# Designing a nanobody against an Eimeriorina ubiquitin-like protein

The target is a ubiquitin-like domain-containing protein from Eimeriorina, possibly just one domain of it.

Target sequence: MATDSSSGLSLPPKNGELREKEDAALQGDDLRLTVTLADREPVQIEVKSSTEVGYVKLLLAERLGVEAWRLRLFYHNDGKEVTLIDPMSLCDFKGIRPPTAELQAQVL

Starting nanobody: QLQLVESGGGLVQAGGSMRLSCAASGTIRYYEVGWHRQAPGKQRELVAKIALTRTTYDDSVKGRFTISRDNTKNTVYLQMNSLKVEDTAVYYCAAKNRLSPEPPYWGQGTQVTVSS

Modelled complex:
Amino acid sequence: MATDSSSGLSLPPKNGELREKEDAALQGDDLRLTVTLADREPVQIEVKSSTEVGYVKLLLAERLGVEAWRLRLFYHNDGKEVTLIDPMSLCDFKGIRPPTAELQAQVL
Amino acid sequence: QLQLVESGGGLVQAGGSMRLSCAASGTIRYYEVGWHRQAPGKQRELVAKIALTRTTYDDSVKGRFTISRDNTKNTVYLQMNSLKVEDTAVYYCAAKNRLSPEPPYWGQGTQVTVSS
């Protein structure tokens, strides 16, 4: 669990500001993602379970040398393909839980 | 549509300091925001940019300029120290949503004049 490095702050609304300043990586538990692509070696990404999908796309895009908006992240849950949506946190998706998770990526 | 407004420019003596602000009309969390400058008769050039994971500086300003952002105010700053006459230019803020193919949004610019 992330420590409160700003315990003296009293400004409302604090939750939104704290989340933006400290980023989702300071909240939630450690989560190692293995991201599989059709034509490349899998990519390992270390994040937090509270990390937003959009942020994962930015990290992955840097590794792959592609534009982040070209990436679609998805996984299979109970036989169904589920597309990850940029504003949601990883832990909002069933089956994506610490310490590890497997995702797939498609370059559009 | 994101709108950007620069402020903080003006006249300053060489060796002085100045801070520019770029206020955005909406959230810039996933935007790459940069400062560019254009001196009379010259091409617009990148000065500094900031994204979620990194900052980048032109070699001519490293160690003198610092870019930063405050996501709670949707504002990006450029702290300029040890100013030189060569830094005289119109400074523009640009923001590119890295999760979208749309082209960057640009502000109107703020004049910085460094006198010797």

The target's site combines helical residues (Gly54, Tyr55, Lys57, Leu58, Leu59, Glu62, Ala68 and Trp69) with loop residues (Glu52, Glu67 and Asp86). Every structure and binding outcome here is a computed prediction, not a measurement.

Numbering is sequential along each chain rather than by an antibody scheme. All substitutions are in the binder's three binding loops, CDR1 to CDR3. Each variant is built from and compared with the incumbent, the best design so far.

## 1. Thr55Pro and Arg98Met

Q: Do Thr55Pro and Arg98Met improve predicted binding?

A: Yes, and both carry forward. In CDR3, Arg98's salt bridge to target Glu67 gives way to methionine packing on target Leu58, a natural nonpolar pairing. Binder position 55, in CDR2, has no steady contact before or after, but its contribution cannot be separated out.

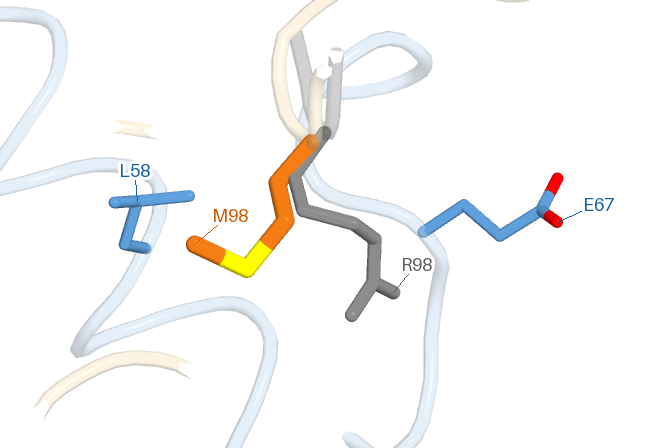
Arg98Met near target Leu58 and Glu67, with the old side chain gray, the new one orange and target residues blue. Throughout, dashed lines are the polar contacts of just the one model drawn; the text counts only contacts that most of the models share.

## 2. Arg29Leu and Leu52Phe

Q: What is the expected affinity change for Arg29Leu with Leu52Phe?

A: A decrease. In CDR1, Leu29 gives up a salt bridge to target Glu52 without a steady replacement. In CDR2, Phe52 rests on target Tyr55 and Leu58, as leucine does. Binder Tyr30 stops packing against target Glu52, while binder Arg54 gains packing against target Glu62. Either substitution could be responsible.

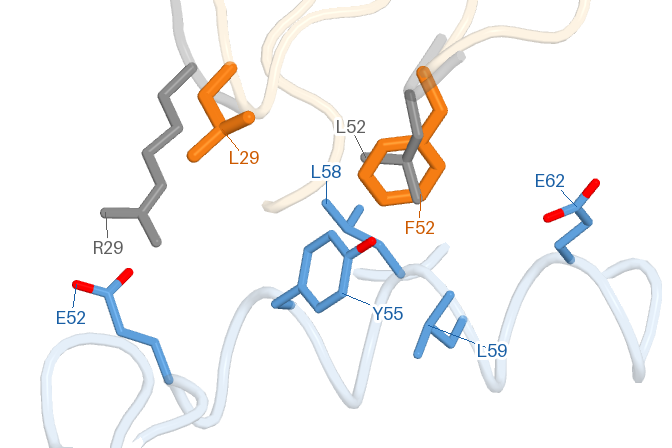
Leu52Phe and Arg29Leu with target Glu52, Tyr55 and Leu58.

## 3. Tyr30Phe

Q: What verdict would you give Tyr30Phe?

A: Neutral; predicted binding is about flat, and the incumbent stays. The CDR1 ring loses its hydrogen bond to target Glu52 but still lies against Glu52, Tyr55 and Leu58, suggesting that the hydroxyl adds little.

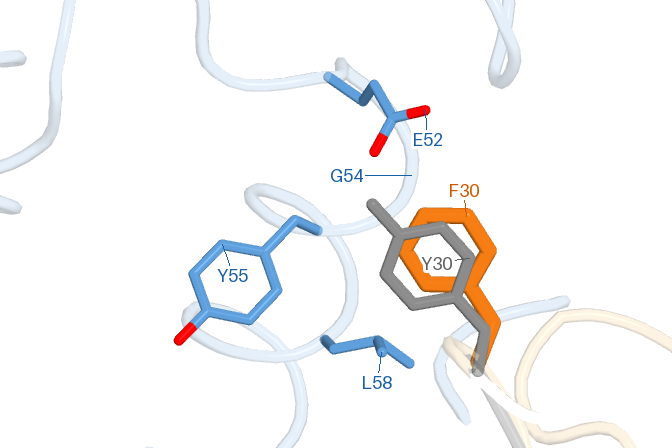
Tyr30Phe with target Glu52, Gly54, Tyr55 and Leu58.

## 4. Arg29Leu, Arg54Leu and Lys96Arg

Q: What's the binding verdict on Arg29Leu, Arg54Leu and Lys96Arg?

A: Favorable: stronger predicted binding, so all three carry forward. Binder positions 29 and 54 surrender salt bridges to target Glu52 and Glu62, while Arg96 in CDR3 forms one with target Glu67, where lysine has no steady contact. Binder Leu29 only grazes target Tyr55 and Leu58.

CDR2 residues 52, 53 and 54 gain backbone hydrogen bonds to target Glu62. Binder Leu54 also packs against that glutamate, and binder Leu52 reaches target Leu59. This closer fit may outweigh the lost bridges, though no substitution earns the credit alone.

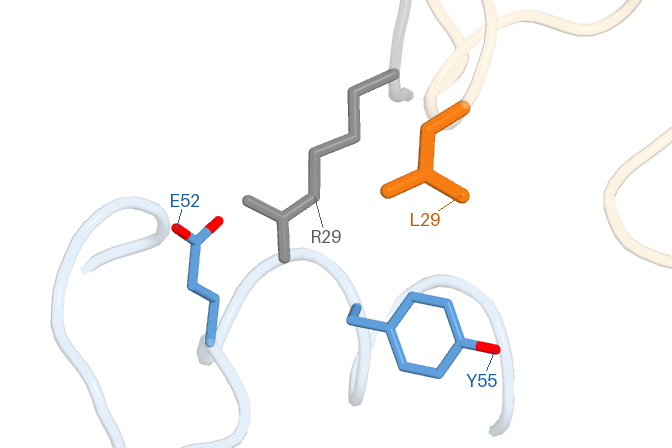
Arg29Leu with target Glu52 and Tyr55.

## 5. Asn97Tyr

Q: Does Asn97Tyr undermine what the incumbent already does well?

A: No, it builds on it: predicted binding improves, and this variant becomes the incumbent. Neither residue at this CDR3 position touches the target steadily, so the contacts leave the gain unexplained.

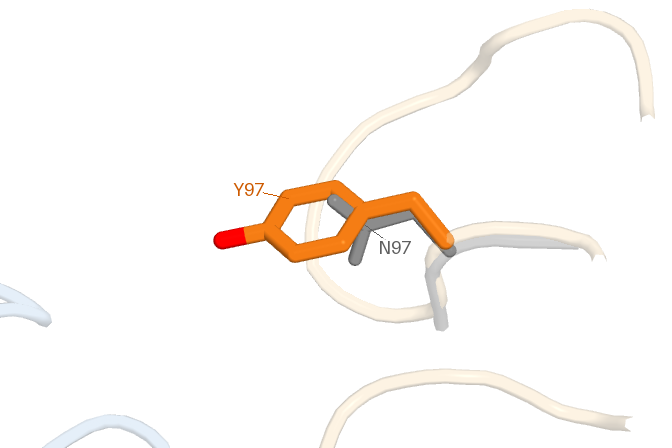
Asn97Tyr, with no target residue close enough to draw.

## 6. Leu29Met and Leu54Asp

Q: Does the variant with Leu29Met and Leu54Asp gain or lose affinity?

A: It loses predicted affinity. Binder Met29 preserves the contact with target Tyr55. Binder Asp54 keeps the backbone hydrogen bond to target Glu62 but puts a negative charge beside it, and binder Leu52 loses its own bond there. Repulsion is a plausible cause.

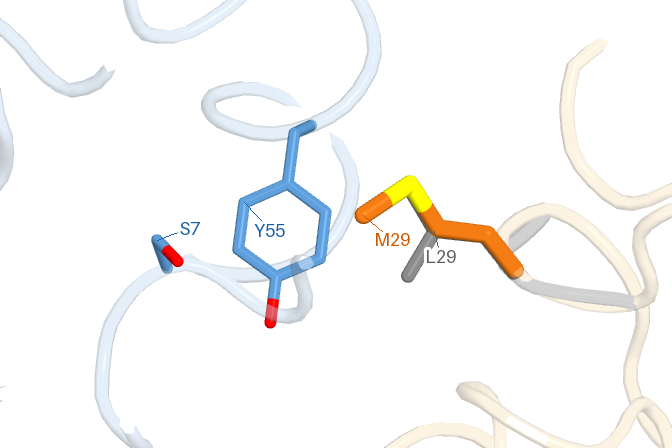
Leu29Met near target Ser7 and Tyr55, with the old binder laid onto the new pose.

## 7. Thr53Asn

Q: Does Thr53Asn improve binding to the target?

A: No, it makes predicted binding much worse. Binder Thr53 hydrogen-bonds to target Glu62 through both backbone and side chain, whereas asparagine makes no steady contact. The backbone bonds from binder Leu52 and Leu54 vanish too, suggesting that threonine holds this stretch of CDR2 around the carboxylate.

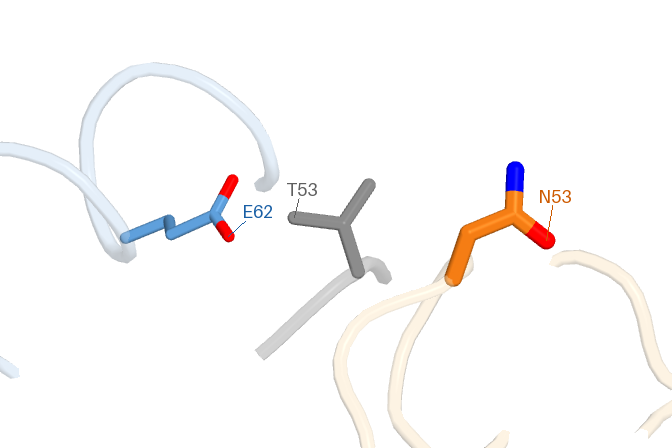
Thr53Asn with target Glu62.

## 8. Leu99Asn

Q: What is the expected affinity change for Leu99Asn?

A: A large decrease. Leu99 in CDR3 nestles against target Gly54, Leu58 and Asp86. Asparagine instead hydrogen-bonds to Asp86 and the Gly54 backbone. Polar groups must shed water to make such bonds, which may be why they fail to replace leucine's packing.

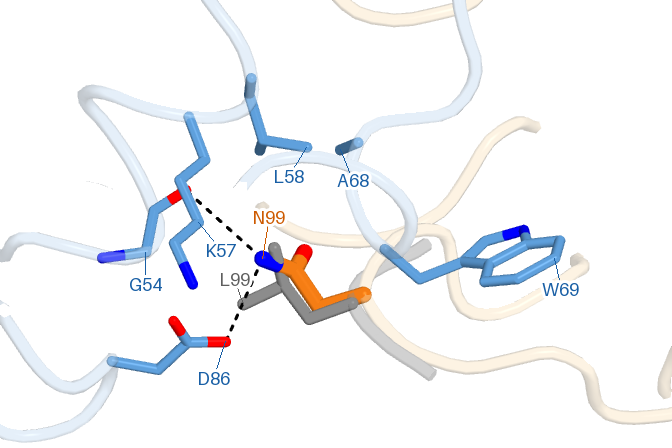
Leu99Asn with target residues including Gly54, Leu58 and Asp86.

## 9. Leu29Ser and Leu99Arg

Q: What verdict would you give Leu29Ser with Leu99Arg?

A: Unfavorable; predicted binding drops sharply. The incumbent's Leu29 touches target Tyr55, and its Leu99 touches target Gly54, Leu58 and Asp86. The variant cannot be placed reliably, so its contacts are unknown. A long, charged side chain may fit poorly at position 99.

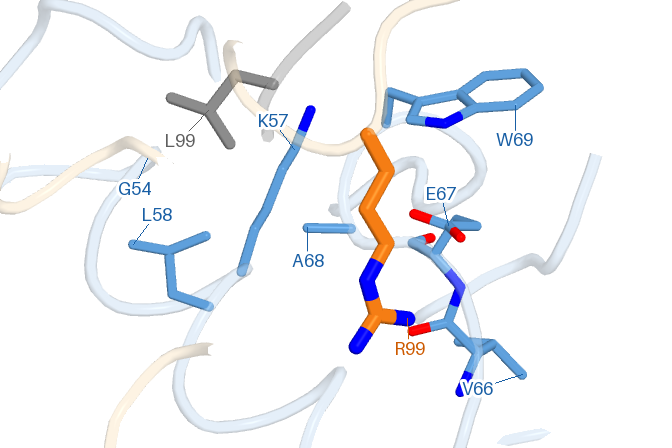
Leu99Arg near target Gly54, Lys57 and Leu58, with the variant laid onto the earlier design's pose.

## 10. Ala51His, Arg96Lys and Ser100Tyr

Q: What's the binding verdict on Ala51His, Arg96Lys and Ser100Tyr?

A: Unfavorable: much weaker predicted binding. In CDR2, Ala51 only brushes target Glu62, while histidine hydrogen-bonds to it and packs against it and target Leu58. However, binder Lys96 loses the salt bridge to target Glu67, and binder position 100 still just skims target Trp69. The lost bridge or crowding at position 51 could outweigh the new contacts.

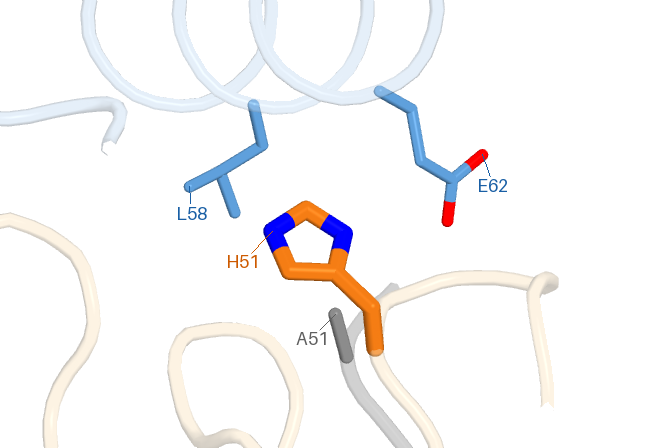
Ala51His with target Leu58 and Glu62.

## 11. Leu99Ile and Ser100Thr

Q: Do Leu99Ile and Ser100Thr undermine the incumbent's predicted binding?

A: Yes, severely. Binder Ile99 retains target Gly54 and Leu58 but loses Asp86. Binder Thr100, like serine, hardly meets target Trp69, and a backbone-to-backbone hydrogen bond between binder Met98 and Trp69 disappears. Both new side chains branch next to the backbone, which may distort CDR3.

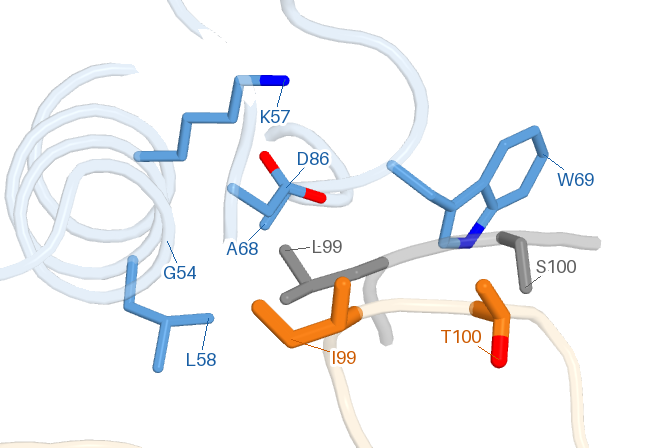
Leu99Ile and Ser100Thr with target Gly54, Leu58, Trp69 and Asp86.

## 12. Ala51Val

Q: Does the Ala51Val variant gain or lose affinity?

A: It loses predicted affinity. Valine presses against target Glu62, which alanine scarcely reaches, but binder Leu52 and Thr53 lose their hydrogen bonds to that residue. The added bulk seems to disturb a more valuable arrangement.

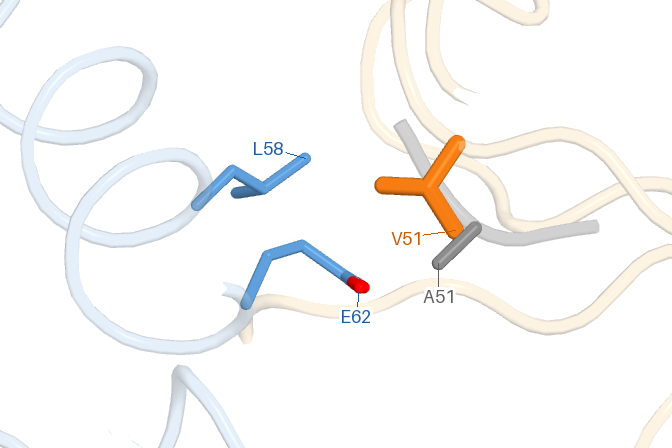
Ala51Val with target Leu58 and Glu62.

## 13. Leu29Arg, Arg96Ser and Met98Gln

Q: Do Leu29Arg, Arg96Ser and Met98Gln improve binding?

A: No, predicted binding worsens. Binder Arg29 maintains packing on target Tyr55, and binder Gln98 keeps methionine's contacts with target Leu58 and Trp69. Short, neutral Ser96 cannot maintain the salt bridge to target Glu67, a likely cause, though not one tested alone.

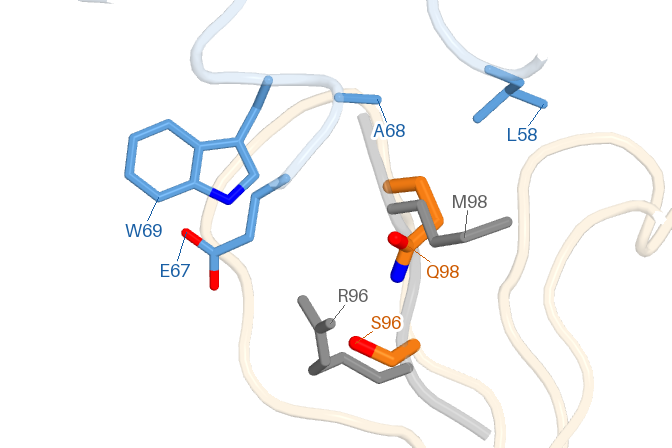
Met98Gln and Arg96Ser with target Leu58, Glu67, Ala68 and Trp69.

## 14. Ala51Phe and Thr53Gly

Q: What is the expected affinity change for Ala51Phe with Thr53Gly?

A: A large decrease. The binder adopts a different pose, and neither new residue holds a steady contact. Ala51's light touch and Thr53's hydrogen bonds, all to target Glu62, are gone. Extra bulk, the missing hydroxyl or both may dislodge CDR2.

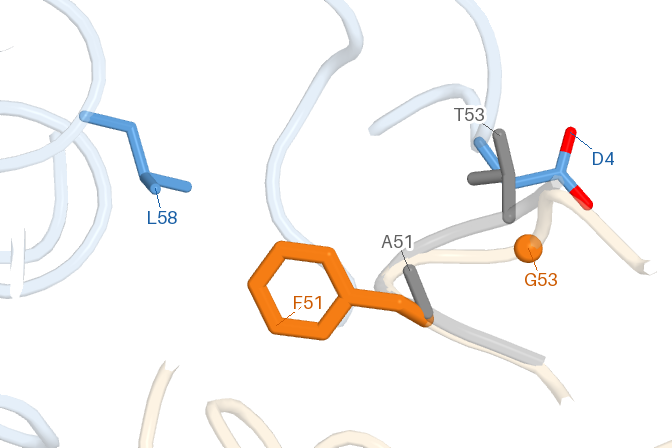
Thr53Gly and Ala51Phe with target Asp4 and Leu58, the old binder laid onto the new pose.

## 15. Tyr30Lys and Pro101Leu

Q: What verdict would you give Tyr30Lys with Pro101Leu?

A: Neutral; predicted binding is roughly unchanged, and the incumbent stays. Binder Lys30 replaces a hydrogen bond to target Glu52 with a salt bridge, keeping contact with target Leu58 but not Gly54 or Tyr55. These effects may cancel. In CDR3, Leu101 leans on target Trp69 as proline does.

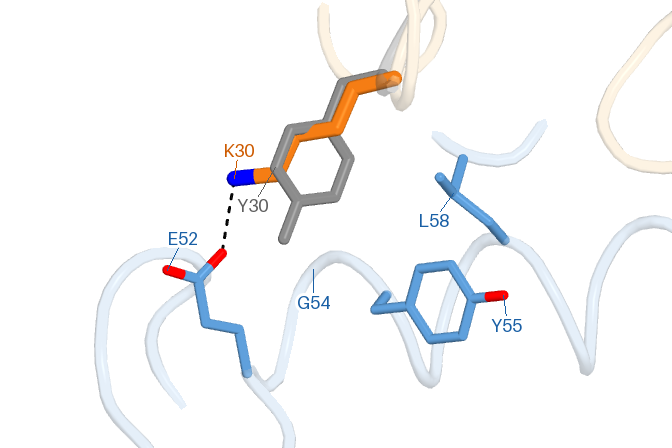
Tyr30Lys with target Glu52, Gly54, Tyr55 and Leu58.

## 16. Leu52Phe and Ser100Gly

Q: What's the binding verdict on Leu52Phe with Ser100Gly?

A: Unfavorable: far weaker predicted binding. Binder Phe52 keeps target Tyr55 and Leu58 but loses Leu59, and binder positions 52 and 54 lose their backbone bonds to target Glu62. Binder position 100 stays in marginal contact with target Trp69. The ring may displace CDR2, although glycine could also loosen CDR3.

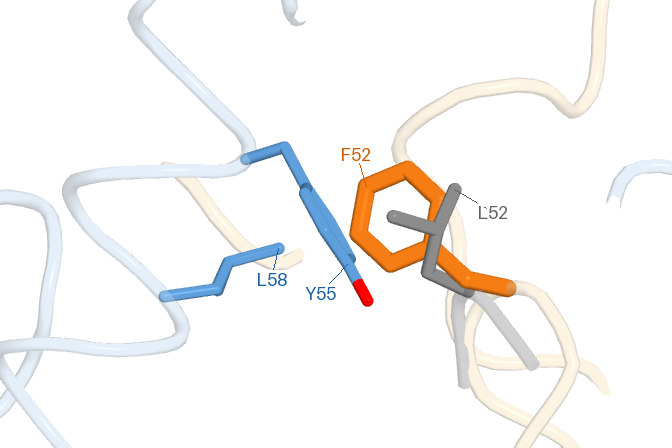
Leu52Phe near target Tyr55 and Leu58, with the old binder laid onto the new pose.

## 17. Leu54Tyr, Met98Gln and Pro103Leu

Q: Do Leu54Tyr, Met98Gln and Pro103Leu undermine what the incumbent does well?

A: Yes, predicted binding falls. Binder Tyr54 keeps the backbone bond to target Glu62 and adds packing there. In CDR3, Gln98 retains target Leu58 and Trp69, and position 103 still lacks steady contact. The cost may be indirect: binder Leu52 loses its bond to target Glu62, and binder Leu99 its packing against target Leu58.

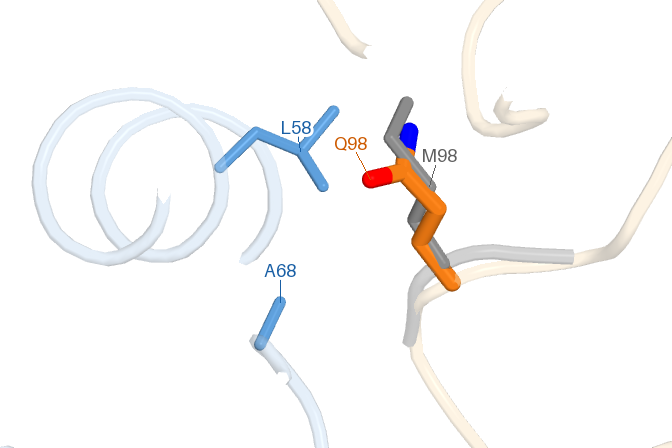
Met98Gln near target Leu58 and Ala68, with the old binder laid onto the new pose.

## 18. Leu99Met

Q: Does the Leu99Met variant gain or lose affinity?

A: It loses predicted affinity. Methionine keeps target Gly54 and Leu58, adds Lys57 and Ala68, and loses Asp86. It costs less than asparagine does here, suggesting that nonpolar character helps but leucine's shape matters too.

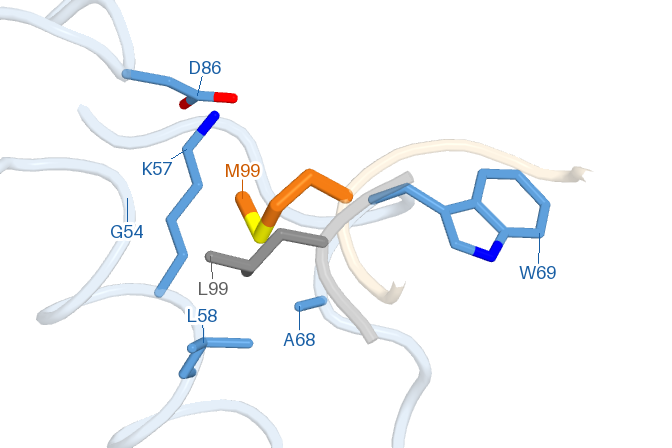
Leu99Met with target Gly54, Lys57, Leu58, Ala68 and Asp86.

## 19. Thr53Arg, Met98Phe and Pro101Met

Q: Do Thr53Arg, Met98Phe and Pro101Met improve binding?

A: No, predicted binding is far worse. The original residues engage target Glu62, Leu58 and Trp69, but the variant's placement is too uncertain to assign contacts. Losing binder Thr53 is a reasonable suspect, given Thr53Asn.

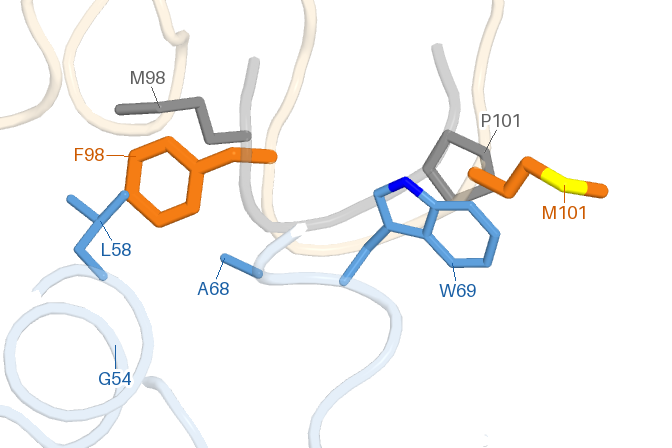
Met98Phe and Pro101Met with target Gly54, Leu58, Ala68 and Trp69.

## The resulting design

The best design is variant 5, carrying Arg29Leu, Arg54Leu, Thr55Pro, Lys96Arg, Asn97Tyr and Arg98Met. Its predicted binding is far better than the starting nanobody's, and its interface is modelled with confidence.

Final sequence: QLQLVESGGGLVQAGGSMRLSCAASGTILYYEVGWHRQAPGKQRELVAKIALTLPTYDDSVKGRFTISRDNTKNTVYLQMNSLKVEDTAVYYCAARYMLSPEPPYWGQGTQVTVSS

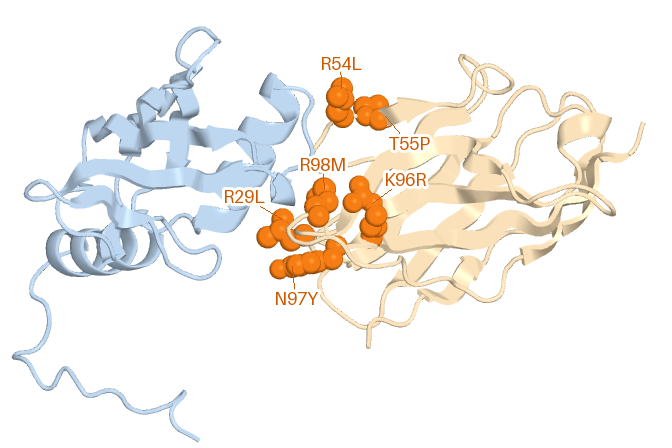
The final complex, with the target pale blue, the binder pale orange and side chains that differ from the start as orange spheres.

## What this target wants

In CDR2, the predictions favor a backbone that hydrogen-bonds to target Glu62 from positions 52 to 54. That arrangement goes with a small Ala51, the hydroxyl of Thr53, and Leu52 lying across target Tyr55, Leu58 and Leu59.

In CDR3, they favor Leu99 against target Gly54, Leu58 and Asp86. Arg96 pairing with target Glu67, and Met98 meeting target Leu58 and Trp69, have support only from combined substitutions. Tyr97 helps without steady contact. Binder positions 30 and 101 look more tolerant: the first accepts an aromatic ring or lysine near target Glu52, the second proline or leucine against target Trp69.

The predictions argue against enlarging binder Ala51 or replacing Thr53 or Leu99 and, less certainly, against phenylalanine at 52 or a negative charge at 54. They favor preserving the hydrogen bonds around target Glu62 over adding contacts at their expense.